The target is a Ricin B lectin domain-containing protein from Rhizophagus.

Target sequence: MYKYFLTLHCLKTTLQNKIKMKFNLFLLLLATLLAVGSSQQQKTYTIRDPKSKLYWAADKTNHIGLQVAGAKWILTTAPGGFTISPSNNPDLYVTYKGNGNLLTLEGNIFQLNQEWIFVPSKASEHAIQLVQHSNQFANIGNNGFIIAGTNQLGWIFEEK

Starting minibinder: SHALRELQGMKQNLVRILRMYERLRDAGARLSVRGLRRFIRSAQDLKEAVQEYLAVETDPRIVRVLRQIISVLREIIRVLRQMVRQNQ

This is the structural model for those sequences.
């Protein structure tokens, strides 16, 4: 009885870990498939704050600031919305790191905190809403860095 | 439990992936046939691993989620096979 129970527990743990490994491989292949398809039809956008007229731009620390010269971003279809990548480094994705924290560019494979919905607001503006937590949006923090926040701030996307 | 929450999250992701591929199929998206076939094989391998765990799990809450995951994976494979035919 006791030995049988411990053996069954180890078997279940082994099978759970196998499922996690297979799921991670499945997500890796999904990311590769979408990346190849997107490159054939990919369009790039600038993302602008309508108030300051400044644009999203990646910095050396893999954070996003607001600058006069607009960087180009790739929007790629993902399971619940879109991923957002800098066009000059498309293997990095805009990533949520918690409420009030800086959005970061990370090369992680297919994470729920890397998927965004573009919600129409005023005229041509769109809020950038996190799929994982519907009350989280791209916002402006200190020194013009882009953070996650609860305010539904609007952004202007312009195809380039 | 920890296992239950992880499996529920996996199911939610798989449903979202299914919906995305349904949209891509309906839009006539052009995708690599080789990539689609590799993805189908990976979905089959994942389904087999889930079936293996289902055979030894007795918790009815976990069993229900495992069956749901298998059902969603079956649907994903079906949609992907349709897309292979569209892209050949």
């Amino acid at each position: 009885m006791y030995k049988y129970f411990l053996t069954l527990h180890c078997l279940k743990t082994t099978l759970q870990n196998k499922i996690k490994m297979k799921f991670n491989l499945f997500l890796l292949l999904l990311a590769t498939l979408l990346a190849v398809g997107s490159s054939q039809q990919q369009k790039t956008y600038t993302i602008r704050d309508p108030k300051s007229k400044l644009y999203w731009a990646a910095d050396k620390t893999n954070h996003i600031g607001l600058q006069v010269a607009g960087a180009k971003w790739i929007l790629t279809t993902a399971p619940g919305g879109f991923t957002i990548s800098p066009s000059n480094n498309p293997d990095l994705y805009v990533t949520y790191k918690g409420n009030g924290n800086l959005l970061t560019l990370e090369g992680n494979i297919f994470q729920l905190n890397q998927e965004w919905i573009f919600v129409p607001s005023k005229a041509s503006e769109h809020a950038i809403q996190l799929v994982q937590h519907s009350n989280q949006f791209a916002n402006i923090g200190n020194n013009g860095f882009i953070i996650a926040g609860t305010n539904q701030l609007g952004w202007i996307f312009e195809e380039k | 439990s920890h296992a239950l929450r992880e499996l529920q999250g996996m199911k939610q992701n798989l449903v979202r992936i299914l919906r995305m591929y349904e949209r891509l199929r309906d839009a006539g998206a052009r995708l690599s046939v080789r990539g689609l076939r590799r993805f189908i094989r990976s979905a089959q391998d994942l389904k087999e691993a889930v079936q293996e765990y289902l055979a030894v799990e007795t918790d009815p809450r976990i069993v229900r989620v495992l069956r749901q995951i298998i059902s969603v994976l079956r649907e994903i494979i079906r949609v992907l096979r349709q897309m292979v035919r569209q892209n050949q």

Every structure and outcome here comes from a computer prediction, and none has been measured in a lab.

Our model suggests that E6D+N13R+E57Y hinders recognition of the target, so the starting design remains the running best. On the binder's first helix, the shorter D6 loses the salt bridge to the target's K20, while R13 picks up the target's F23 and the backbone of F110. In a binder loop, Y57 rests against the target's K12 but cannot pair with its charge as glutamate did. The lost charge pairs may outweigh the gains.

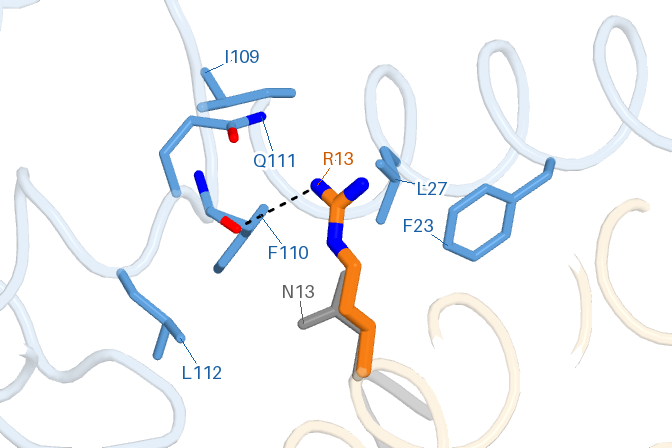
N13R beside the target's F23, F110 and L112, with the old side chain in gray, the new one in orange and target residues in blue. Dashes in these pictures mark polar contacts in a single prediction; the description keeps to bonds found in a majority of the models.

With E6N+V50L, predicted affinity holds about steady, and neither mutation is kept. Neutral N6 gives up the salt bridge to the target's K20, while L50, on the second helix, meets the target's I19 just as valine did. That bridge looks dispensable, unless the larger leucine is compensating.

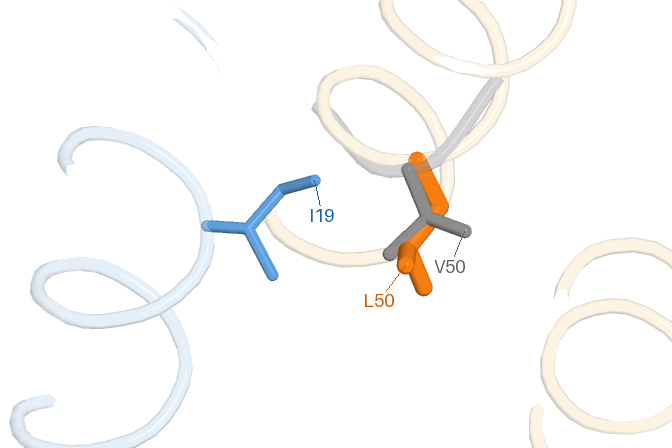
V50L next to the target's I19.

In silico, the N13F+Y53W+I76Y variant's affinity falls far below the running best. Y53 had lain along the target's K12, L15, Q16 and I19, hydrogen bonding to Q16, while N13 and the third helix's I76 only grazed the target. All three side chains grow, so crowding is plausible, but the model finds no reliable binding arrangement to inspect.

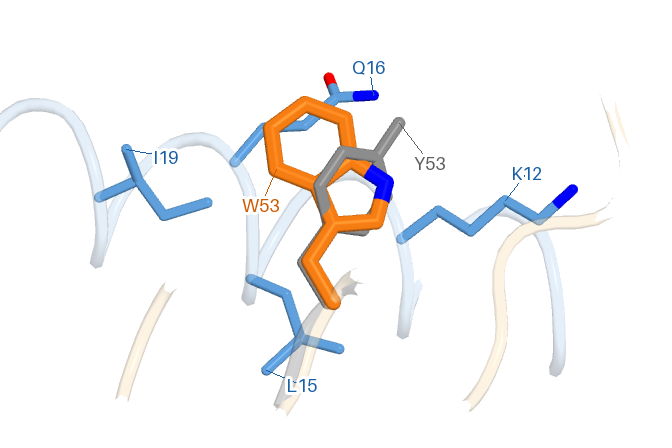
Y53W near the target's K12, L15, Q16 and I19, with the variant laid onto the earlier design's pose.

According to the prediction, L14A+A49N binds much worse than the running best. Alanine shortens a first-helix side chain that met the target's F23 and F26, and asparagine puts a polar group where the second helix sat against the target's K18 and I19. Either could disrupt hydrophobic packing, though the complex is too uncertain to say which.

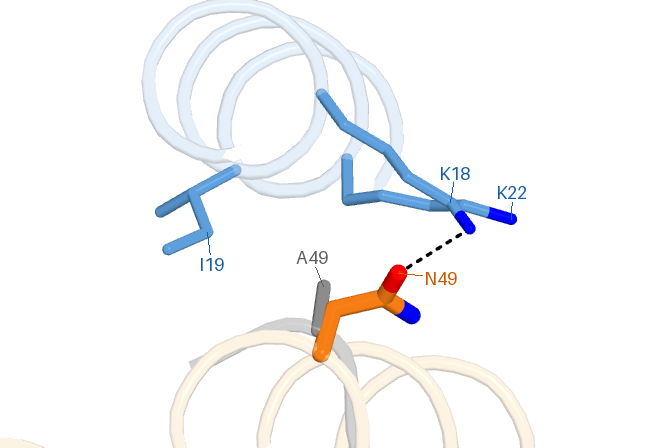
A49N beside the target's K18, I19 and K22.

Given Y21L+L31F, the variant is expected to surpass the running best, and it takes over that role. L21, on the first helix, lets go of the target's L30 and L33. In the following loop, however, F31 extends leucine's contact with the target's L33 to include L34 and G37. A broad ring seems well suited to this greasy stretch of target helix, although the mutations are not tested separately.

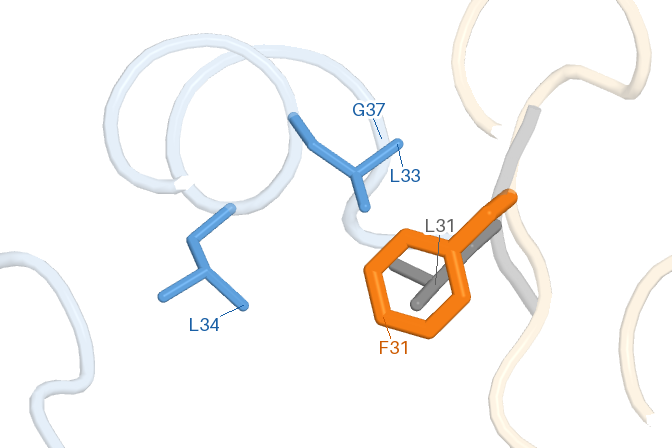
L31F among the target's L33, L34 and G37.

The N13F+F39L+Y53K variant's modelled binding outperforms the running best, and all three mutations carry forward. N13 had been touching the target's F23 and hydrogen bonding to the backbone of F110; F13 trades that bond for packing across F23, L27 and F110. On the second helix, L39 preserves contact with the target's F26, L29 and L30. K53 still lies along the target's L15, Q16 and I19 and bonds to Q16, and it adds a bond to the backbone of K12. Since N13F also appeared in the poorly scoring variant with Y53W+I76Y, its partners evidently matter.

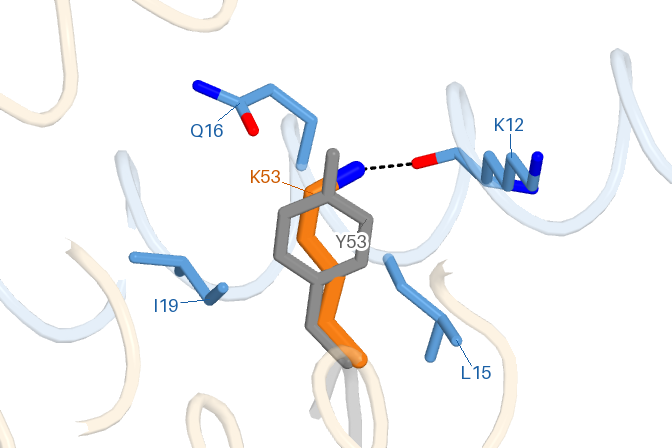
Y53K alongside the target's K12, L15, Q16 and I19.

Our model suggests that A49Y+E57A severely hinders recognition. Y49 keeps alanine's contacts with the target's K18 and I19 and reaches K22, but the binder's nearby E52 loses its salt bridge to K18. A57 also drops glutamate's contact with the target's K12. The ring may be pushing its neighbors out of place.

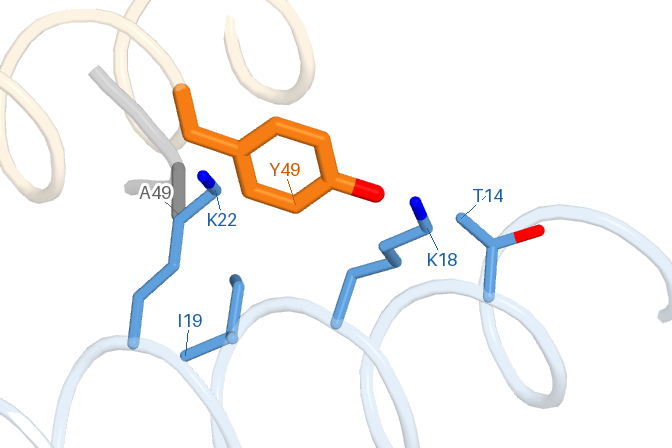
A49Y with the target's T14, K18, I19 and K22.

As a result of M10F+R30E, computed affinity decreases. F10 meets the target's I19 and F23 as methionine did, yet the binder's E6 and L7 lose the target's Q16, and its L14 loses F26. A rigid ring may fit less comfortably than a flexible chain. The binder's loop position 30 only skims the target's G37 with either charge, so contacts reveal little about its role.

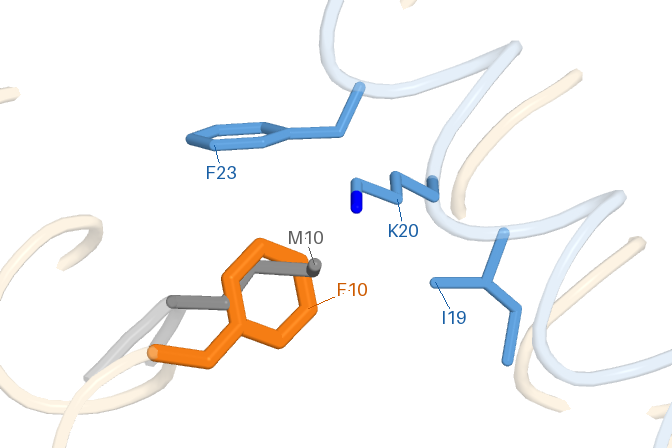
M10F near the target's I19, K20 and F23.

In silico, affinity drops sharply with E6R+L46W. Glutamate's hydrogen bond to the target's Q16 gives way to an arginine close to the target's K20, where like charges should repel. On the second helix, W46 keeps the target's K22 and F23 but exchanges I19 for F26. The binder's L14 loses both F23 and F26, suggesting that tryptophan crowds it out.

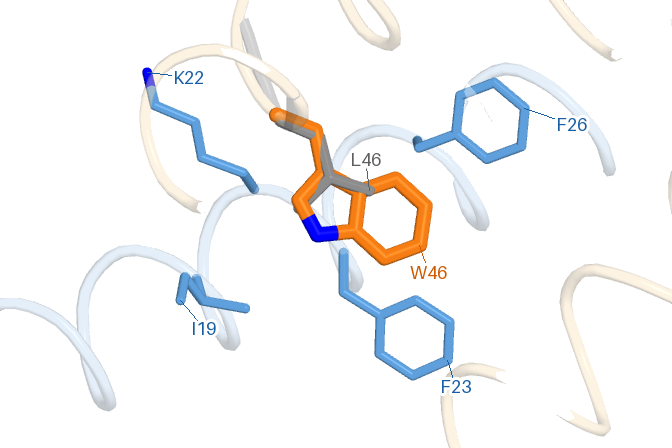
L46W among the target's I19, K22, F23 and F26, with the old binder laid onto the new pose.

According to the prediction, L7V+E57K binds worse than the running best. The shorter V7, on the first helix, no longer reaches the target's Q16. K57 loses the target's K12, as might be expected between two lysines. The binder also shifts, and its K53 loses the hydrogen bonds to K12 and Q16.

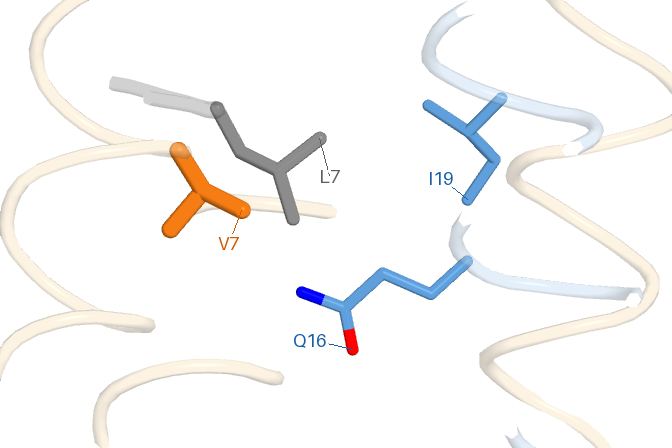
L7V near the target's Q16 and I19.

Given L14W+F31I+L36F, the variant is expected to fall far short of the running best. W14 retains the target's F23 but not F26, and I31 abandons the L33, L34 and G37 patch. F36, on the second helix, simply inherits leucine's contact with L33. The binder's R16 also loses its salt bridge to the target's E115. These side chains are all still hydrophobic, which suggests that shape matters too.

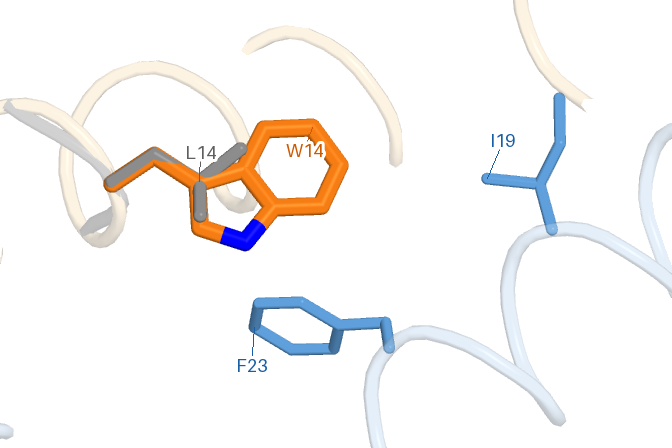
L14W beside the target's I19 and F23, with the old binder laid onto the new pose.

The M10I+F13Q variant's predicted binding underperforms the running best. I10 holds the target's F23 but loses I19. Q13 also keeps F23, while swapping the ring's packing against the target's L27 and F110 for a hydrogen bond to the F110 backbone. That bond may be poor compensation for the hydrophobic surface given up.

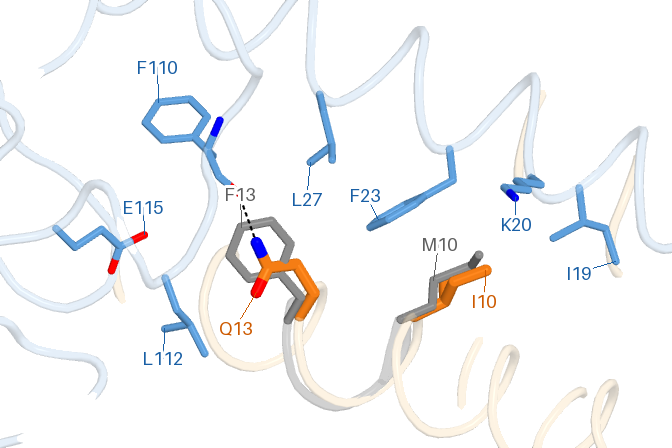
F13Q and M10I with target residues including I19, F23, L27 and F110.

Our model suggests that A3Y+A49F hinders recognition. Near the start of the binder, Y3 settles against the target's Q16, which alanine hardly reached, but the binder's E6 and L7 lose hold of it. F49 keeps the target's K18 and exchanges I19 for K22. As with tyrosine here, the salt bridge from the binder's E52 to K18 disappears, hinting that a ring is too bulky.

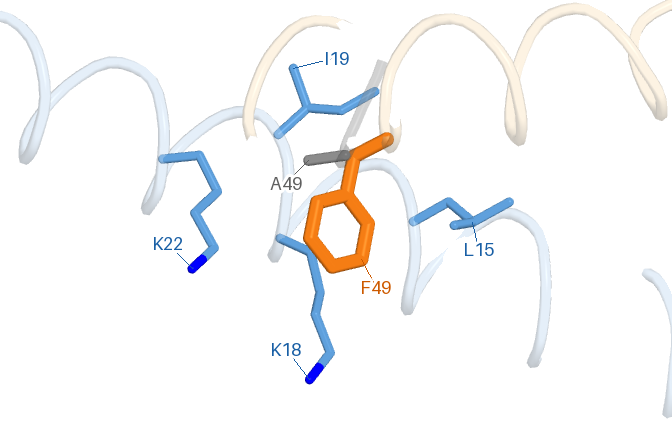
A49F beside the target's L15, K18, I19 and K22.

As a result of A3L+F31V+L66M, modelled affinity decreases. L3 gains the target's Q16 while the binder's L7 loses it, and K53's hydrogen bonds to the target vanish. V31 touches only the target's L33, probably being too short to span L34 and G37. On the third helix, position 66 stays at the fringe of the target's I19.

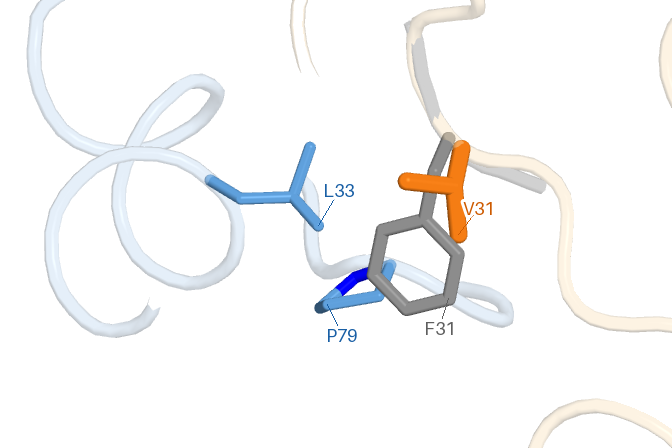
F31V with the target's L33 and P79, the old binder laid onto the new pose.

In silico, the R23M+F31M+L36W variant's affinity declines relative to the running best. On the first helix, M23 replaces arginine's hydrogen bond to the target's P79 backbone with packing against F118, H126 and F157. Meanwhile, M31 keeps only the target's L33, W36 loses that residue, and the binder's R16 parts from L112 and E115. The new aromatic patch apparently cannot offset these losses.

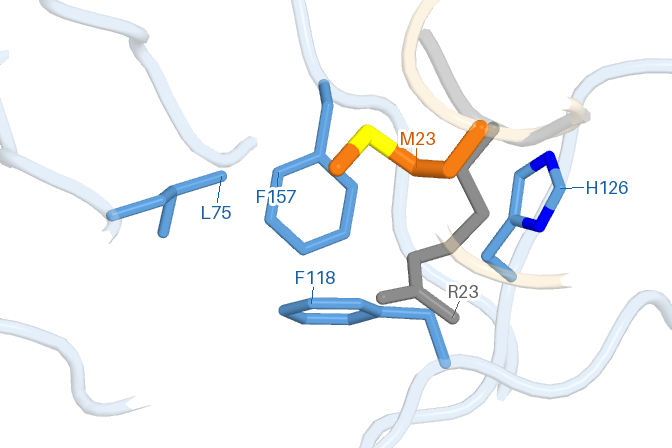
R23M near the target's L75, F118, H126 and F157, with the old binder laid onto the new pose.

According to the prediction, F13K+L39W binds less well than the running best. K13 touches the target's F23 but leaves L27 and F110, which a charged tip would suit poorly. W39 keeps the target's L29 and L30 and trades F26 for L33. The binder's I17 and L36 lose F26 and L33 respectively, perhaps displaced by the large ring.

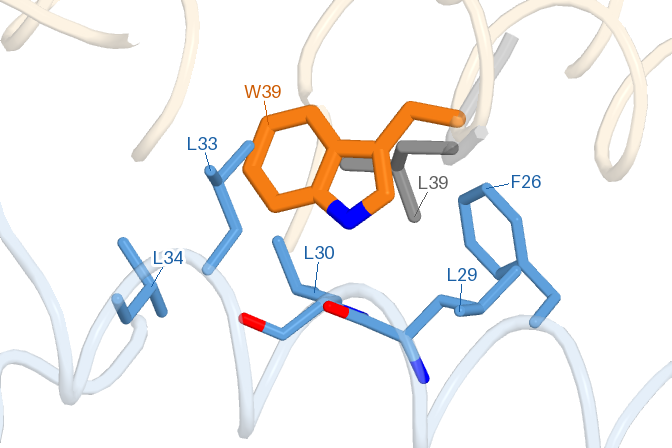
L39W among the target's F26, L29, L30, L33 and L34.

Given L14Y+R23A, the variant is expected to bind more weakly than the running best. Y14 keeps the target's F23 and F26, adds L27 and hydrogen bonds to the F23 backbone. However, A23 cannot make arginine's bond to the target's P79, and the binder's F13, R16 and M20 lose F110, L112 and A78 respectively. A local gain seems to be outweighed by a looser grip beyond the target's helix.

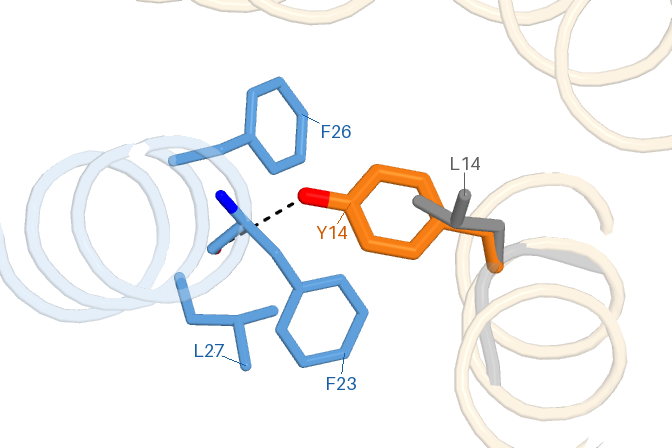
L14Y beside the target's F23, F26 and L27, with the old binder laid onto the new pose.

The D45Y+L46V+E57T variant's predicted binding lags far behind the running best. On the second helix, Y45 hardly engages the target's K22, much like aspartate. V46 keeps K22 but loses the target's I19 and F23, probably leaving a gap, and T57 gives up the target's K12.

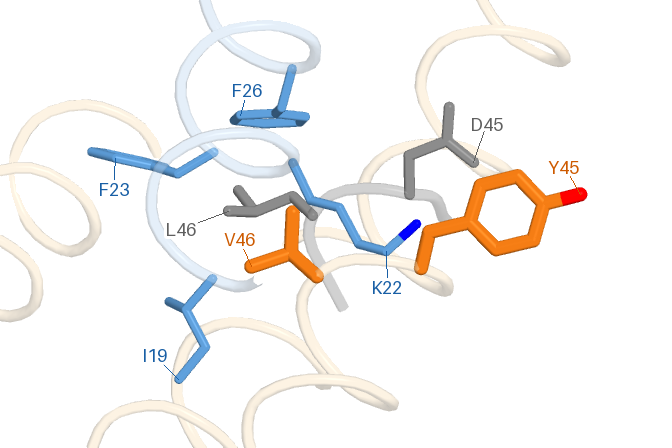
L46V and D45Y with the target's I19, K22, F23 and F26.

The best design overall combines Y21L+L31F with N13F+F39L+Y53K. It is predicted to bind far better than the start, with a confidently modelled interface.

Final sequence: SHALRELQGMKQFLVRILRMLERLRDAGARFSVRGLRRLIRSAQDLKEAVQEKLAVETDPRIVRVLRQIISVLREIIRVLRQMVRQNQ

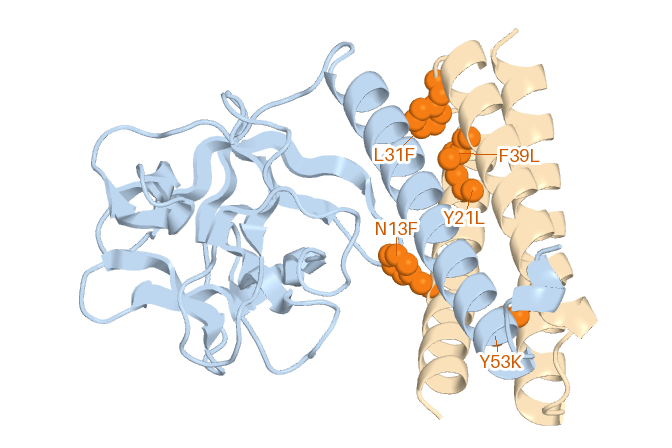
The final complex, with the target in pale blue, the binder in pale orange and side chains that differ from the start as orange spheres.

The predictions favor a binder whose first two helices closely cover the target's hydrophobic I19, F23, F26, L30 and L33. Medium-sized nonpolar side chains do most of this work: the binder's M10, L14, I17, M20, L36, L39, L46 and V50. Phenylalanine is favored at binder position 13, between the target's F23, L27 and F110, and at 31, over L33, L34 and G37. Position 49 appears to need something as small as alanine.

Around that core, the preferred design has polar partners. The binder's K53 bonds to the target's K12 backbone and Q16, its E52 pairs with K18, its R16 pairs with E115, and its R23 bonds to the P79 backbone. Every variant that replaces the binder's E57, beside the target's K12, fares worse.

The predictions argue against tryptophan at binder positions 14, 36, 39, 46 and 53, rings at 10 and 49, smaller side chains at 14, 31 and 46, and positive charges at 6 and 57 facing the target's lysines. Because the mutations came in groups, these preferences are inferences, but a pattern recurs: a new contact tends not to pay off when established ones are lost nearby.